Target, the VapC45 PIN-like domain-containing protein from Dyadobacter: MNRIYIDENISPHLASGLHILERPNGDAFEVLSIESVFGRGALDEDWLPKIGKEKGVVITQDLNIHRTRRQRELFEEHHVGVFFLSPPSKTGYQYWEMVEQIIKRWREIKKLSKGNRPFAYRCTSRSTDFERL

Starting nanobody: QVQLQESGGGLVQAGGSLRLSCAASGTTFSDNPTGWYRQAPGKERELVASIIYFDRTNYADSVKGRFTISRDNAKNTVYLQMNSLKPEDTAVYYCAVLAPESPGSGKYAYYWGQGTQVTVSS

Predicted structure:
Amino acid sequence: MNRIYIDENISPHLASGLHILERPNGDAFEVLSIESVFGRGALDEDWLPKIGKEKGVVITQDLNIHRTRRQRELFEEHHVGVFFLSPPSKTGYQYWEMVEQIIKRWREIKKLSKGNRPFAYRCTSRSTDFERL
Amino acid sequence: QVQLQESGGGLVQAGGSLRLSCAASGTTFSDNPTGWYRQAPGKERELVASIIYFDRTNYADSVKGRFTISRDNAKNTVYLQMNSLKPEDTAVYYCAVLAPESPGSGKYAYYWGQGTQVTVSS
């Protein structure tokens, strides 16, 4: 089972929608929300070890340079794969902009998510493809 | 306006059972991530159980096998069945839902009930 987790800075409804869209494919992808599984406000240090044990993948926004740097360190330590979506402003993507970004990149996310852990990829709103960090 | 009302709390002996209910108005549980949280004195509020689309459920490790979250969409009500209660389950229990602030806005907020006290005596 390939588990992709949507980080707290992205709506849990998007995780629900992606999971529903994946069900007819039968390709063993499951989409979850960090917030729904671990609770609102759960610390990265608490849930990353659990996700790392299952070789999970996280999709998150790149909104705060200090959090992003800390996350990269923790992801590497716990062998987690991560996709950073870098919005054009620090206020982040609006709800439907985030939907558009993830949907248009979903095939690439699934392909790259099968790679060896750890990994980190990044894209901006103007990127064609994810770039490995 | 979204309003949540918990009920079913009380005093129970260790090993006993309680069933909490949370009724919603102004939103629906079936469309939105919903959960039960608890807060013991002097502690942070913590997730106990959540239920999302297609009745997918998640539980805190401390309650797995003892607590069951469920939803009755016809009554717009979410439940927490608590079995084999322990003194460490003593807390105020809150239901919560992530729901739109207004239709089509793209903005979502957590809405919380006022809480119901659960006290487990040894």

The site is largely helical, including target P12, H13, S16, H19, I20, R23, E35 to F38 and Y95. Strand residues E30 to L32 and loop residues G39 and R40 adjoin it. Numbering runs sequentially along each chain, with no antibody scheme. All structures and outcomes here are computed, and none has been measured.

Each candidate is compared with the parent sequence, the best design up to that point.

## Candidate 1: N58S

Binder N58, in CDR2, packs against target V37. With serine there, predicted affinity decreases. The complex cannot be modelled with confidence, but serine may be too short to cover the valine.

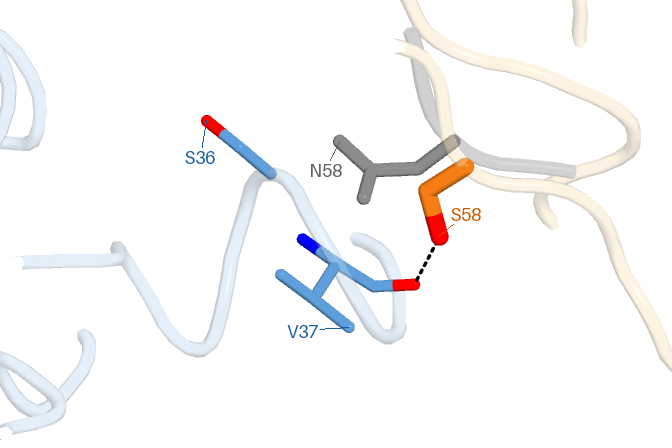
N58S beside target S36 and V37, with the old side chain gray, the new one orange and the target blue. Here and below, any dashes link polar atoms that lie close in one sampled model; only those that persist from model to model count as bonds in the text.

## Candidate 2: L98N

L98, in CDR3, rests on target P12. The candidate ranks better, and N98 enters the parent sequence. It packs against target H13 and hydrogen-bonds to it through its own backbone. Binder P33 picks up target P12, while binder Y53 leaves target S16. Since any residue could offer that backbone bond, the benefit may come from how asparagine lets the loop settle.

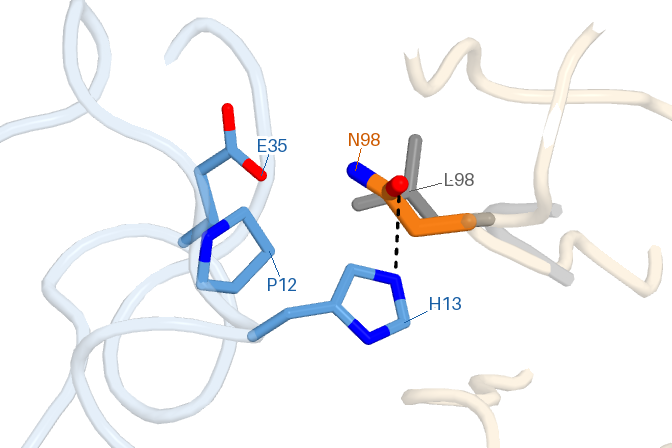
L98N with target P12, H13 and E35.

## Candidate 3: Y110W

Y110, in CDR3, lies against target E35 and R40. Tryptophan is expected to make a weaker binder. It keeps both contacts and adds a hydrogen bond to E35, so the contacts do not explain the decline. The larger ring may fit less comfortably.

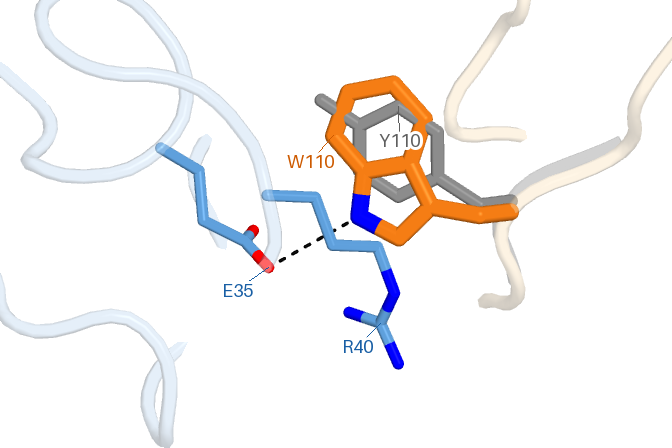
Y110W with target E35 and R40.

## Candidate 4: Y110D

The same tyrosine, lying on target E35 and R40, becomes aspartate. Predicted affinity decreases sharply, and no reliable binding geometry emerges. A carboxylate could pair with R40, but it probably repels E35 and gives up the ring's broad packing surface.

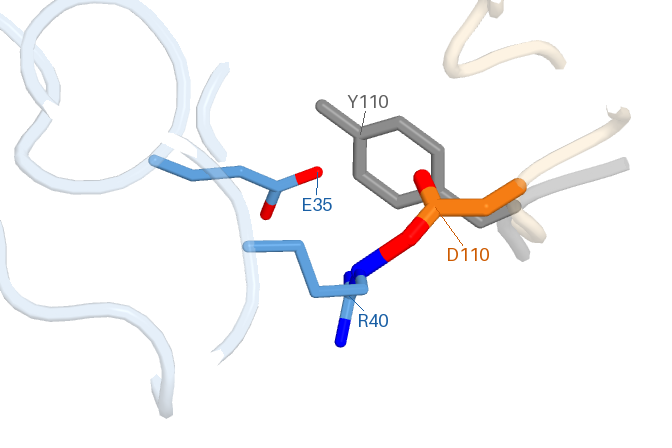
Y110D beside target E35 and R40.

## Candidate 5: R56Y+N98F

R56, in CDR2, packs on target H19 and forms a salt bridge with target E30, while binder N98 engages target H13. The pair is predicted to destabilize the complex severely. The nanobody's placement becomes uncertain. Losing the salt bridge and crowding H13 are both plausible causes, and cannot be separated here.

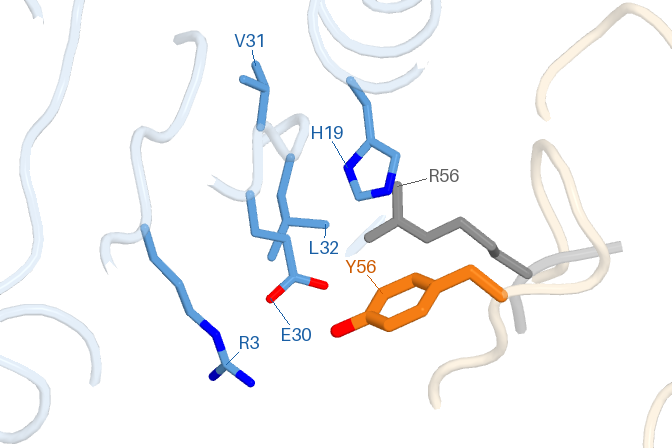
R56Y among target R3, H19, E30, V31 and L32.

## Candidate 6: N32T+N98I

N32, in CDR1, only grazes target H13 in the parent sequence, whereas N98 packs and hydrogen-bonds there. This candidate ranks worse and yields no trustworthy model. Two β-branched residues may fit poorly around the histidine, though either change alone could be responsible.

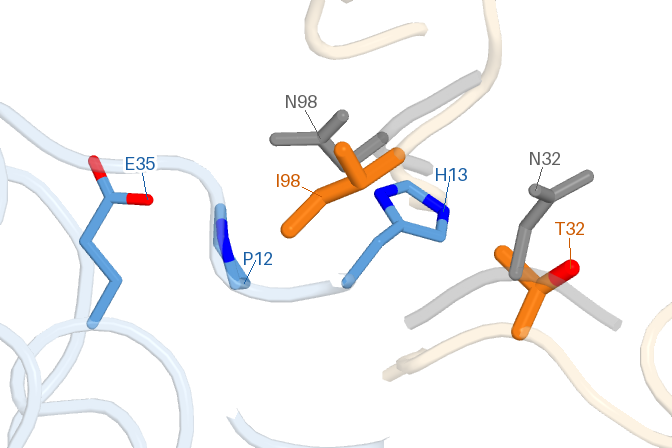
N32T+N98I near target P12, H13 and E35.

## Candidate 7: F54E+G106M

F54, in CDR2, covers target I20 and R23, and G106, in CDR3, brushes target Y95 and W96. A much weaker binder is expected, with no dependable pose to inspect. Glutamate would put a charge against hydrophobic I20, and methionine may strain a loop that relies on glycine's flexibility.

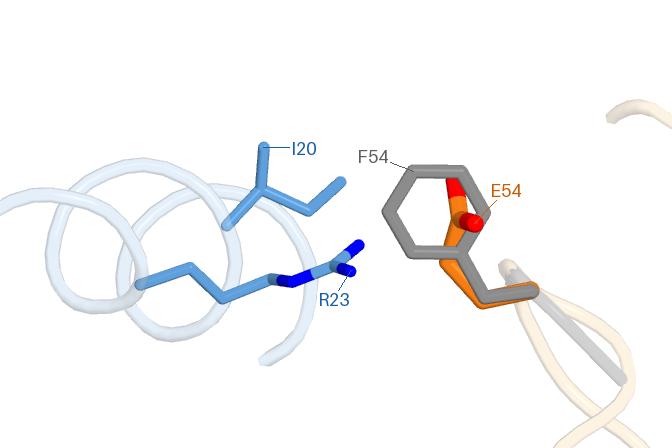
F54E, laid onto the parent's pose, with target I20 and R23.

## Candidate 8: G106A+Y110N

Binder G106 sits at the fringe of target Y95 and W96, and binder Y110 packs on target E35 and R40. Together the changes are predicted to be very harmful. How this candidate docks is unresolved. Losing the ring would echo Y110D, although alanine may also contribute.

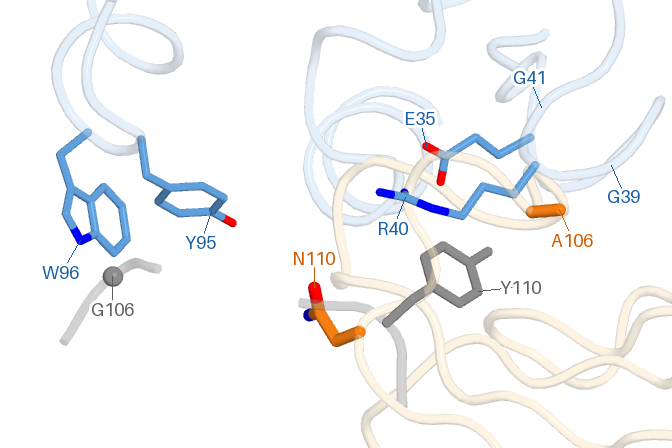
G106A+Y110N, laid onto the parent's pose, near target E35, R40, Y95 and W96.

## Candidate 9: Y108F+Y110F

Both tyrosines are in CDR3, Y108 against target H13 and Y95, and Y110 against target E35 and R40. Predicted affinity increases greatly, and both changes are carried forward. The phenylalanines keep the same partners, so the contacts offer no clear explanation. Neither hydroxyl had a hydrogen bond to the target, and removing them may reduce the cost of burial. Their individual shares are unknown.

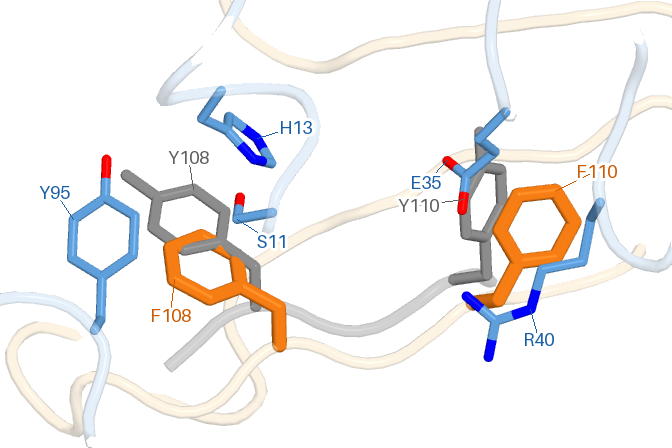
Y108F+Y110F with target S11, H13, E35, R40 and Y95.

## Candidate 10: P33A+Y53T

P33, in CDR1, packs on target P12 and H13, and Y53, in CDR2, on target I20. The combination is predicted to destabilize the complex. A33 retains only P12, T53 merely skims target S16, and binder N58 loses a hydrogen bond to the backbone of target V37. The smaller side chains probably leave the helix less well covered.

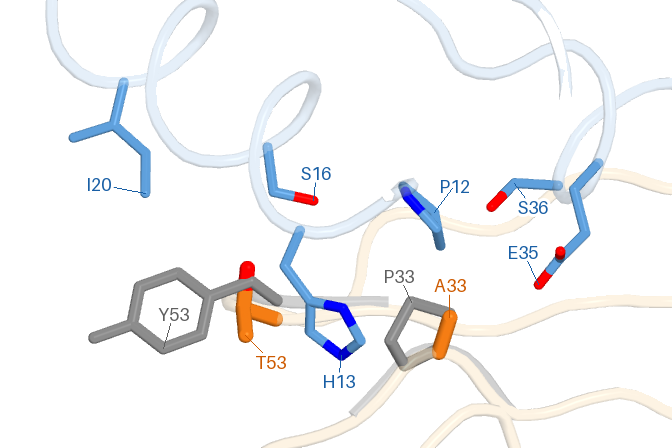
P33A+Y53T with target P12, H13, S16, I20, E35 and S36.

## Candidate 11: N58D+N98S

Binder N58 packs on target V37 and bonds to its backbone. Binder N98 now packs on target P12 and H13 and hydrogen-bonds to H13 and E35. The candidate ranks far worse. D58 hardly reaches target S36 and V37, and S98 keeps the hydrogen bonds but loses the packing. Binder R56 also loses contacts with target H19 and V31, although Y53 regains target S16. Reduced packing is a likely cause, perhaps compounded by a charge beside V37.

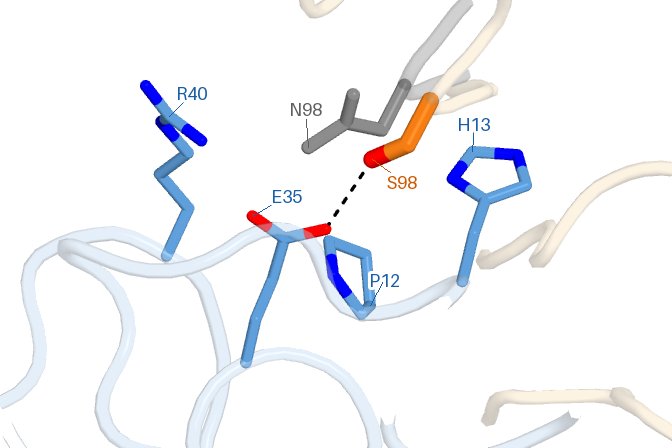
N98S with target P12, H13, E35 and R40.

## Candidate 12: N58F

Binder N58, with its packing and backbone bond to target V37, becomes phenylalanine. This is predicted to stabilize the complex, and F58 joins the parent sequence. The ring spreads across target L32, S36 and V37. Binder Y53 regains target S16, and binder R56 trades a hydrogen bond to target V31 for one to H19. Covering the leucine and valine seems to outweigh the bond asparagine made.

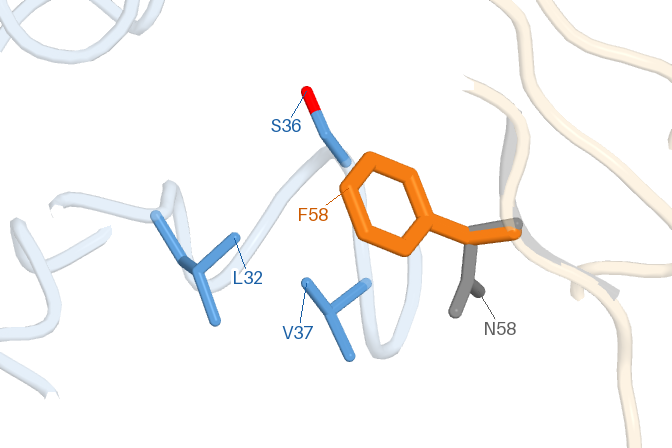
N58F with target L32, S36 and V37.

## Candidate 13: S50Y+F58Y

S50, in CDR2, hydrogen-bonds to the backbone of target S36, and binder F58 covers target L32, S36 and V37. Predicted affinity decreases markedly. Y50 packs on S36 and bonds to target E35 in place of the backbone, while Y58 loses L32. Bulk at 50 or a hydroxyl at 58 could each disturb the fit.

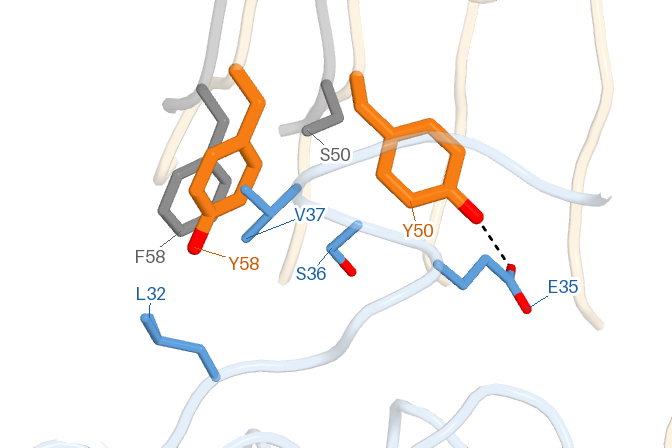
S50Y+F58Y with target L32, E35, S36 and V37.

## Candidate 14: S50A

Alanine removes the hydroxyl through which binder S50 bonds to the backbone of target S36. The change is predicted to be highly harmful, and leaves no convincing docked model. Because so little else differs, that bond probably anchors the interface, which would also fit the S50Y result.

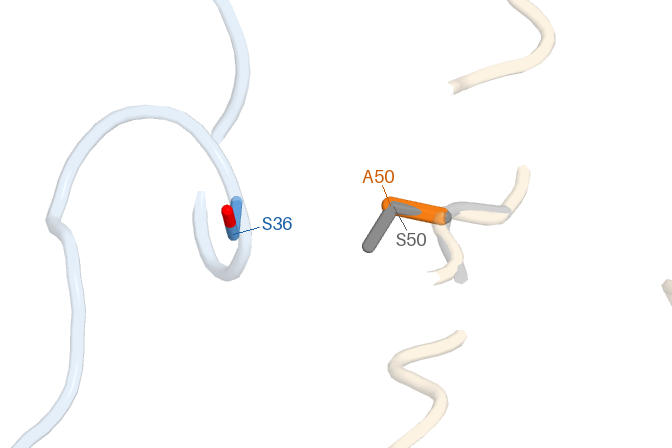
S50A, laid onto the parent's pose, beside target S36.

## Candidate 15: N32Y

Binder N32 hydrogen-bonds to target H13 in the current parent sequence. Tyrosine is predicted to be harmless but brings no gain, so N32 stays. Y32 has only marginal contact with H13, and binder N98 stops packing there. Binder Y53 gains packing and a hydrogen bond with H13, and R56 recovers its bond to target V31, which may compensate.

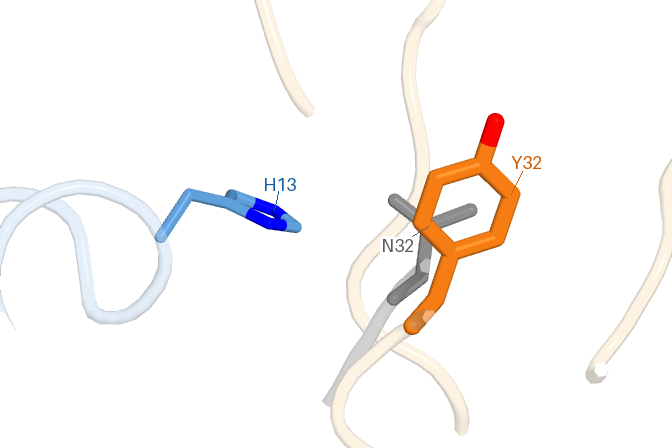
N32Y beside target H13.

## The resulting design

The best design is candidate 12, carrying N58F+L98N+Y108F+Y110F: QVQLQESGGGLVQAGGSLRLSCAASGTTFSDNPTGWYRQAPGKERELVASIIYFDRTFYADSVKGRFTISRDNAKNTVYLQMNSLKPEDTAVYYCAVNAPESPGSGKFAFYWGQGTQVTVSS

It ranks far better than the starting nanobody, and its interface is predicted with confidence.

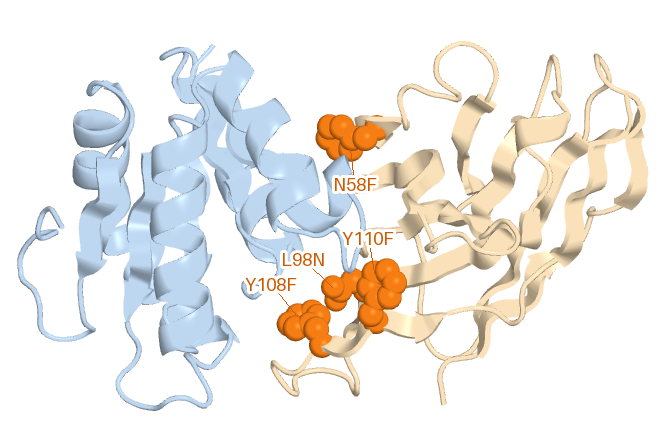
The final complex, with the target pale blue, the binder pale orange and the changed side chains as orange spheres.

## What this target wants

The predictions favor phenylalanine at binder 58, over target L32 and V37, and at 108 and 110, tested as a pair, against target H13/Y95 and E35/R40. They also favor two polar residues: serine at binder 50, bonded to the target S36 backbone, and asparagine at 98, beside target P12, H13 and E35.

Binder P33 on target P12 and H13, Y53 and F54 on target I20, and R56 paired with target E30 look worth keeping, as does G106, though each was changed only alongside another residue. Framework Y37 and L47 contact target F38 to R40 but are untested. Binder position 32 tolerates tyrosine.

The predictions argue against removing the hydroxyl at 50, placing serine at 58, or using tryptophan or aspartate at 110. More broadly, swapping a packing ring for a small or charged side chain fares poorly, and an extra hydrogen bond does not guarantee higher predicted affinity.